The target is an ASCH domain-containing protein from Pirellulales, possibly a single domain of it.

Target sequence: MLLFKKKFLPAIRSGEKTQTIRLWKWRMMRPGQRSYIPGAGYVAILQVEPVALAALTDADAIPDGFATADALRHELSTIYGDKLAAGYQAFRVVFRVTGEAK

Starting minibinder: SKEEELAELQLVKEVPDEFEYAKKNEDKDMFEAFKNYLENVMKRPKYKKYPKPMKDFLKYIVKEIEKIIKKLNQ

Here is the predicted structure of the unmutated complex.
């Protein structure tokens, strides 16, 4: 399952938001996995790949629901702070909504 | 089925990381959505057949979420 702030749920349900960046100590999800987003429904996980936050582009930010890479990095900094030094790695998770939640 | 059993095991594996994610966000709505989802899992007929340690773990997490929501309301 993947948790999201309420403000992202409309864009997830519409298919406009198809990406999230998560900091994990190791890969927690795999391509082909079925998952669930509370408030948005079932999803298929399409990709899970490590990324460098500094290398994210504005084009990378669009499927995450951000106009720019700087806006995306700011959101991640708000959530994670400087926890990259704690052995966490950033993963790009690409997903597609496949059904509605009850 | 075996696919359903694997999905249930995956749920137990993912809950700790998503609980930490919710705590990092300090977001009350996220905790409420998390609690509601877990409570709906506990209402499913197949939940009665879950191993007792798994049931106890899910109940514990819901109680911890309730404490955090109460604290965030202050």
């Amino acid at each position: 399952m993947l948790l999201f702030k309420k403000k992202f749920l409309p864009a997830i349900r519409s298919g406009e938001k198809t990406q999230t960046i998560r900091l994990w100590k190791w890969r927690m999800m795999r391509p082909g996995q079925r998952s669930y987003i509370p408030g948005a429904g079932y999803v298929a996980i399409l990709q899970v790949e490590p990324v460098a936050l500094a290398a994210l582009t504005d084009a990378d930010a669009i499927p995450d629901g951000f106009a720019t890479a700087d806006a995306l990095r700011h959101e991640l900094s708000t959530i994670y702070g400087d926890k990259l030094a704690a052995g966490y790695q950033a993963f790009r998770v690409v997903f597609r909504v496949t059904g509605e939640a009850k | 089925s075996k696919e359903e059993e694997l999905a249930e095991l995956q749920l137990v594996k993912e809950v700790p990381d998503e609980f930490e994610y919710a705590k990092k966000n300090e977001d009350k709505d996220m905790f409420e959505a998390f609690k509601n989802y877990l409570e709906n899992v506990m209402k499913r007929p197949k939940y009665k057949k879950y191993p007792k340690p798994m049931k106890d773990f899910l109940k514990y997490i819901v109680k911890e979420i309730e404490k955090i929501i109460k604290k965030l309301n202050q």

Nothing here is measured in a lab: all structures and outcomes are computed predictions.

Q: Binder D27 sits in a loop and only grazes target K5. What does the mutation D27->V do?

A: Predicted affinity decreases sharply from the starting design, which remains the template, the best design so far. The variant cannot be placed reliably on the target. So faint a contact hardly explains this; perhaps the loop needs aspartate to hold its shape.

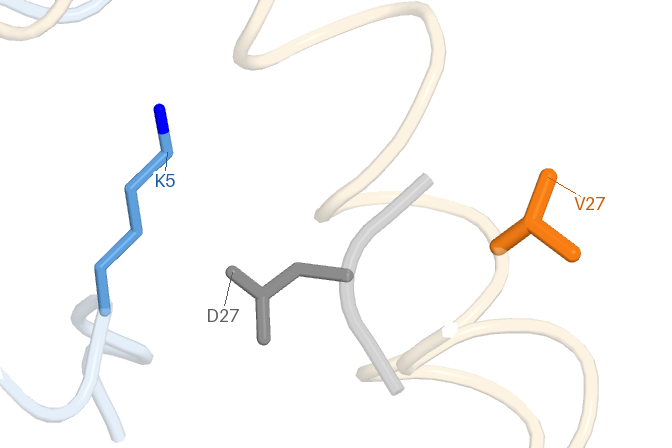
D27->V near target K5, with the variant overlaid on the earlier pose, the old side chain gray, the new one orange and target residues blue. In every panel, a dashed line is a polar contact in that particular model; some don't hold up in repeat predictions, and the text doesn't count them.

Q: In the binder's first helix, D17 brushes target M28. E18 lies against target M1, L2 and L3, hydrogen-bonds to the L3 backbone and forms a salt bridge with R22. How do D17->L and E18->K fare together?

A: The pair scores far below the template. L17 rests on target M28, but K18 reaches only M1. Reversing the charge beside target R22 is a plausible cause, though the two mutations are not separated.

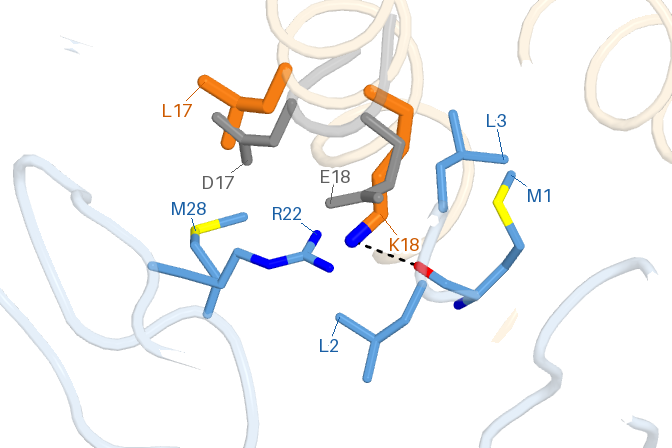
D17->L and E18->K with target M1, L2, L3, R22 and M28.

Q: Binder A22, in the same helix, makes faint contact with target L3. What follows from A22->L?

A: Predicted affinity decreases steeply, and no dependable binding arrangement emerges. There may be room here only for a small side chain.

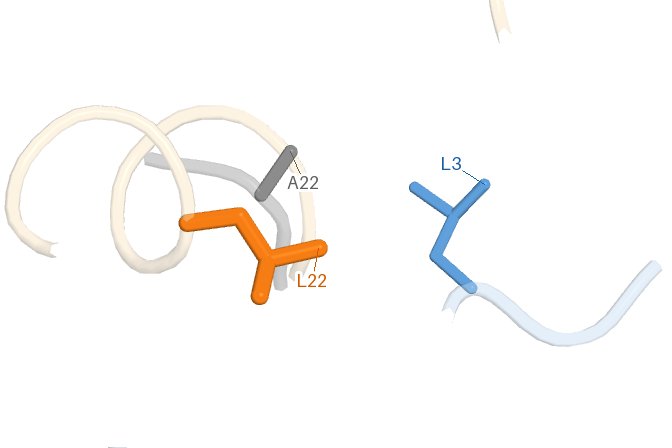
A22->L beside target L3.

Q: Binder L11 leans on target M1. How does L11->V compare?

A: It scores below the template. V11 has no consistent contact with the target, probably because valine is too short to reach the methionine.

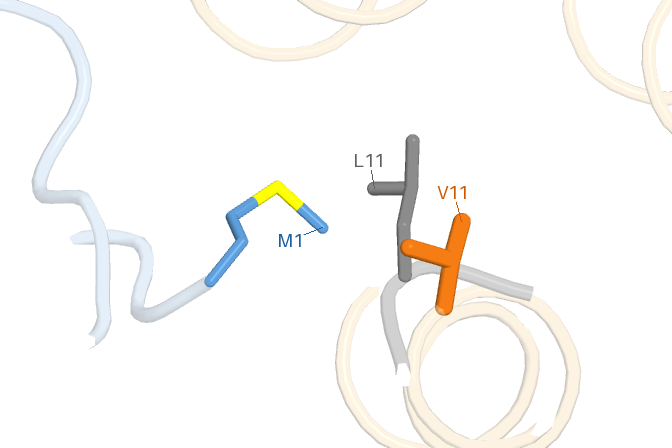
L11->V beside target M1.

Q: Binder Y21 nestles against target L3, R22, I79 and Y80. What happens when Y21->F removes its hydroxyl?

A: Predicted affinity is about level, and the template stays. F21 keeps the same partners, suggesting that the ring does the work.

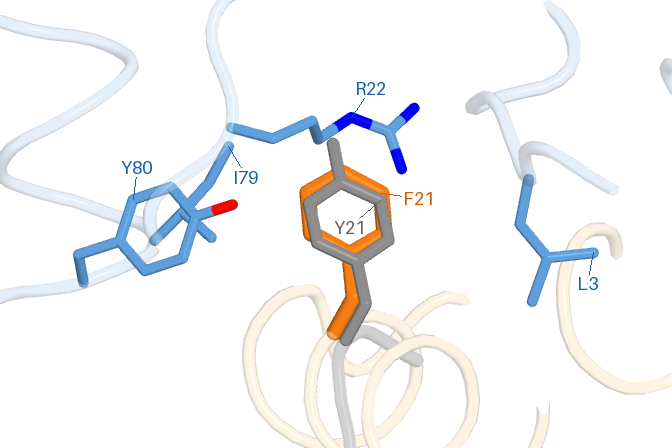
Y21->F among target L3, R22, I79 and Y80.

Q: M30, in the binder's second helix, lies along target L3, F4 and K5. What is the effect of M30->L?

A: This round brings a large decrease in predicted affinity. L30 loses target K5, and binder D29 leaves target K6, although binder N25 gains a hydrogen bond to K5. Methionine's flexible, unbranched chain may follow this stretch better.

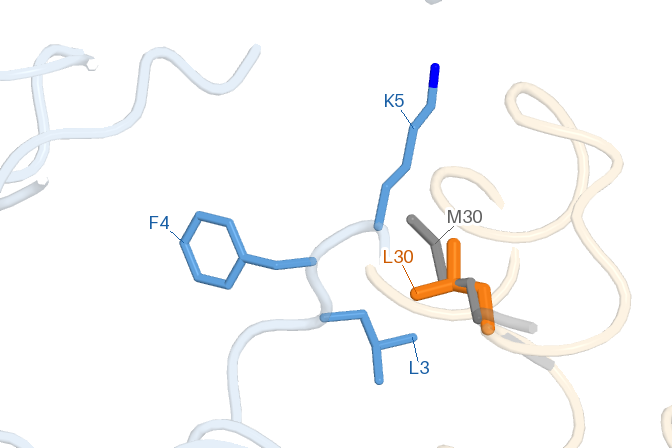
M30->L with target L3, F4 and K5.

Q: Binder K24, in the first helix, touches target I79. What does K24->R do?

A: Predicted affinity increases, and this variant becomes the template. R24 keeps target I79, adds Y80 and K83, and forms a salt bridge with D82. Arginine's reach and broad charged tip likely gain more than the nearby positive charge of K83 costs.

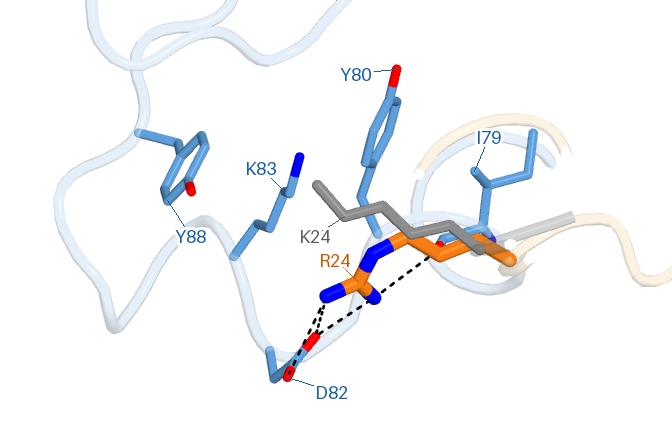
K24->R with target I79, Y80, D82, K83 and Y88.

Q: Binder M30 still spans target L3, F4 and K5. How does M30->I fare?

A: It scores below the template. I30 touches the same residues, so the contacts do not explain the loss. Like leucine, isoleucine is branched and may fit less closely.

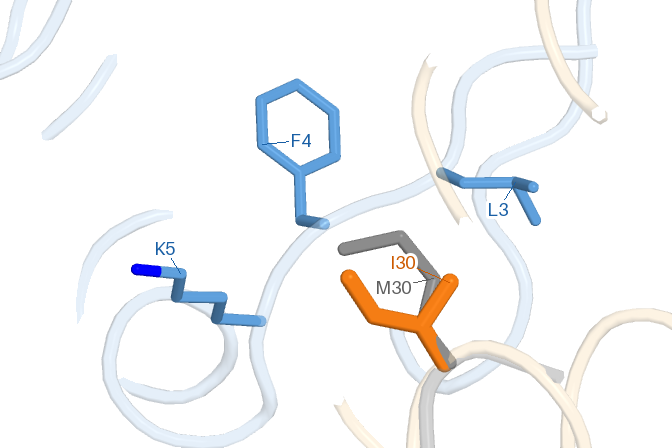
M30->I with target L3, F4 and K5.

Q: In this template, binder D17 rests on target W24, and binder N25 contacts target K5 and I79. What comes of D17->S with N25->V?

A: The pair scores above the template and replaces it. S17 hydrogen-bonds to target W24 and V25 keeps both neighbors, while binder Q10 loses its hydrogen bond to the target M28 backbone. Valine may suit isoleucine and lysine's nonpolar stem, but this round cannot divide the credit.

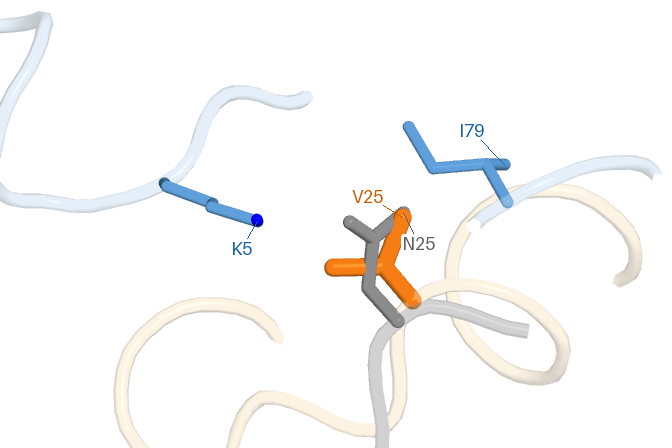
N25->V with target K5 and I79.

Q: Binder V25 now sits against target K5 and I79. What about V25->F?

A: Predicted affinity decreases. F25 touches both, and binder R24 gains a hydrogen bond to the I79 backbone, but binder Y21 loses I79. The larger ring may crowd its neighbor off that residue.

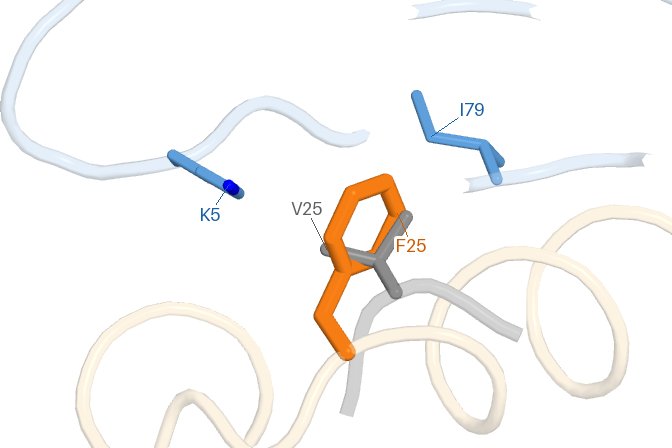
V25->F with target K5 and I79.

Q: Binder P16, within the first helix, has no regular contact with the target. What does P16->A do?

A: Predicted affinity increases, and the mutation joins the template. A16 has no steady contact either, but binder Q10 regains its hydrogen bond to the target M28 backbone, and binder K13 now rests on M28. Proline disrupts helical hydrogen bonding, so alanine probably helps the helix present these residues.

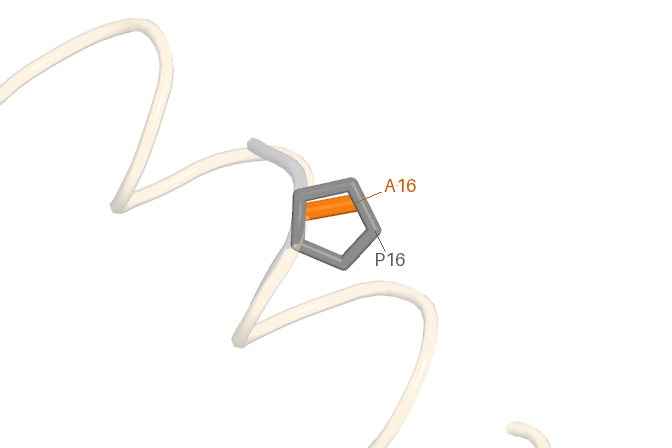
P16->A, with no target residue near enough to draw.

Q: Binder Y21 contacts target L3, R22, I79 and Y80, while binder M30 covers target L3, F4 and K5. How do Y21->R and M30->Y fare together?

A: They score below the template. R21 hydrogen-bonds to target Y80 but loses L3 and brings positive charge close to R22. Y30 keeps methionine's partners and adds a hydrogen bond to the L3 backbone. Charge repulsion or extra bulk could be responsible.

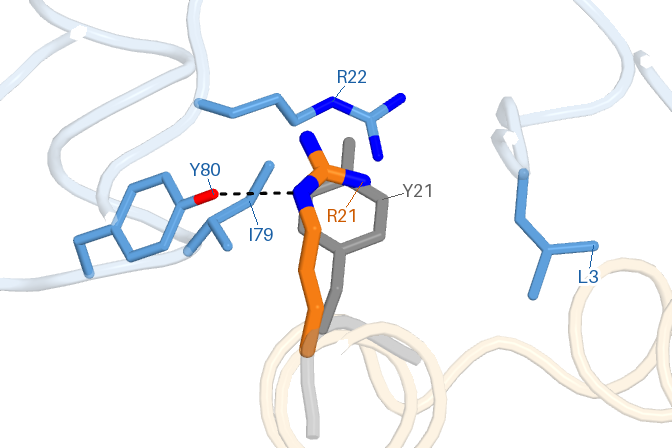
Y21->R with target L3, R22, I79 and Y80.

Q: D29, in the binder's second helix, lies against target K6. What is the result of D29->Y?

A: Predicted affinity is essentially unchanged, so D29 stays. Y29 keeps target K6 and adds L9. The added contact may simply offset the loss of a negative charge near lysine.

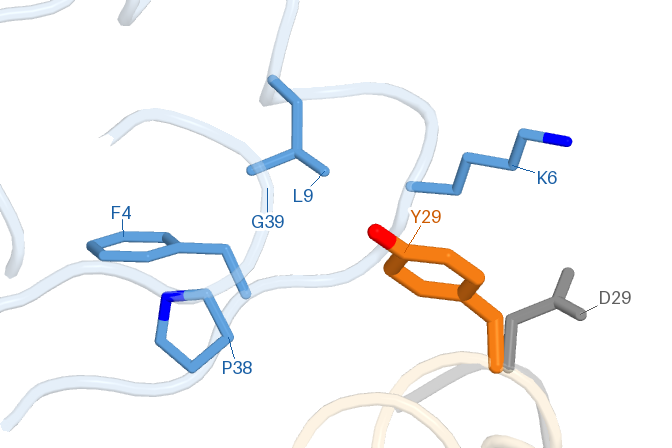
D29->Y with target F4, K6, L9, P38 and G39.

Q: Binder F34, in the second helix, covers target M1 and L3, and binder Y21 meets target L3, R22, I79 and Y80. What happens with Y21->Q and F34->V?

A: Predicted affinity decreases greatly. Q21 retains only target Y80, with a hydrogen bond, and binder R24 loses target I79 and K83. V34 still reaches M1 and L3. Removing both rings probably thins the hydrophobic packing, though their separate shares are unknown.

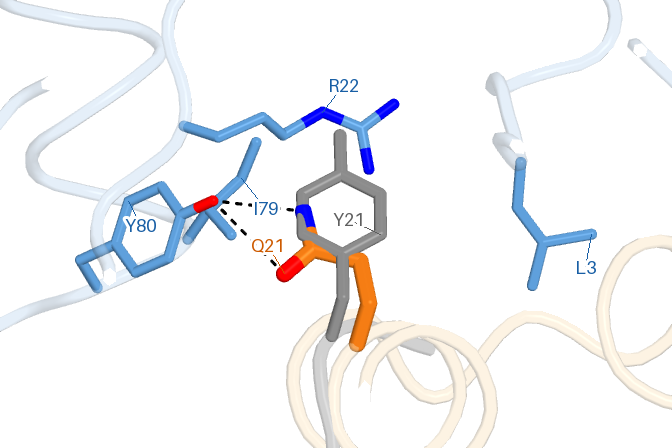
Y21->Q with target L3, R22, I79 and Y80.

Q: On the current template, binder Y21 still touches target L3, R22, I79 and Y80. How does Y21->F alone compare here?

A: The two score about the same, and tyrosine stays. F21 preserves all those contacts, again suggesting that the hydroxyl is dispensable.

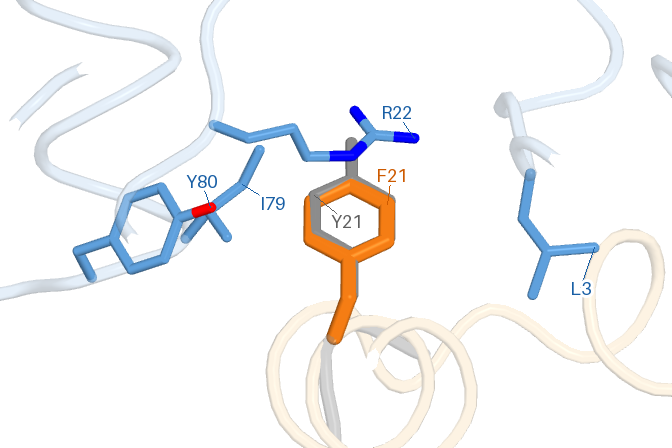
Y21->F with target L3, R22, I79 and Y80.

Q: Binder S17 hydrogen-bonds to target W24, and binder Y21 has the partners just described. What does S17->D do alongside Y21->F?

A: The combination scores below the template. D17 also bonds to W24 and F21 keeps its partners, so the contacts offer no explanation. Since Y21->F alone makes little difference, aspartate is the likely cause, perhaps because its charge is costly to shield from water.

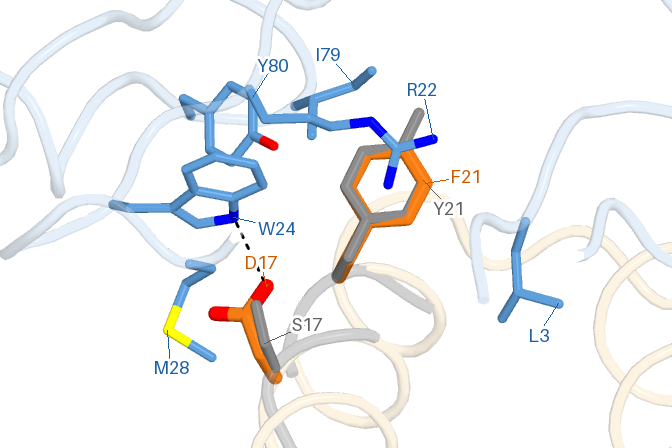
S17->D and Y21->F with target L3, R22, W24, M28, I79 and Y80.

Q: Binder Q10 hydrogen-bonds to the target M28 backbone, and binder D29 touches target K6. How do Q10->L and D29->E fare?

A: Predicted affinity decreases. E29 still meets K6, whereas L10 has no lasting target contact. Leucine's side chain cannot make the hydrogen bond, a plausible cause, though neither mutation is tested alone.

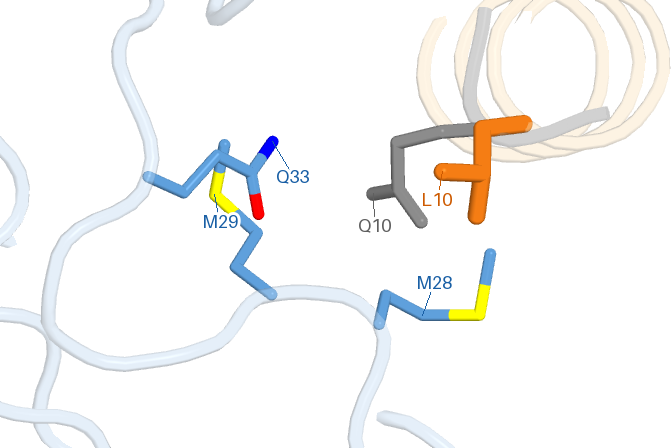
Q10->L with target M28, M29 and Q33.

The best design overall carries P16->A, D17->S, K24->R and N25->V. It scores far above the starting design, and its interface is predicted with confidence.

Final sequence: SKEEELAELQLVKEVASEFEYAKRVEDKDMFEAFKNYLENVMKRPKYKKYPKPMKDFLKYIVKEIEKIIKKLNQ

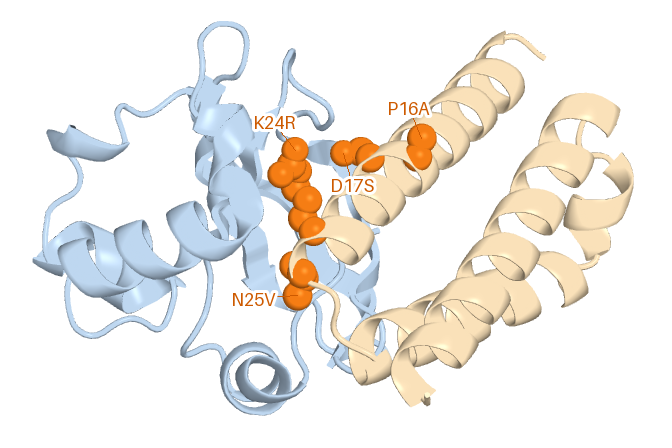
The final complex, with the target pale blue, the binder pale orange and side chains that differ from the start as orange spheres.

The predictions favor a binder that wraps the target's N-terminal stretch, M1 to K6, in hydrophobic side chains. Binder L11, F34 and Y37 gather around target M1, with Y37 also reaching Y36 and P38. Along target L3, F4 and K5, methionine at binder position 30 is preferred to leucine or isoleucine. Against target I79, the favored arrangement is an aromatic ring at binder position 21, either tyrosine or phenylalanine, beside a compact valine at 25.

Polar contacts complete the modelled interface. Binder E18 pairs with target R22 and the L3 backbone, R24 with target D82, S17 with target W24, Q10 with the target M28 backbone, and E14 with target Q33 and the M1 backbone. Binder position 29 accepts aspartate or tyrosine.

The predictions argue against proline at binder position 16, a shorter side chain at 11, bulk at 22 or 25, and valine in place of the loop's D27. With less certainty, because the evidence comes from paired mutations, they also disfavor aspartate at 17, positive charge at 18 or 21 facing target R22, and giving up the rings at 21 and 34 together.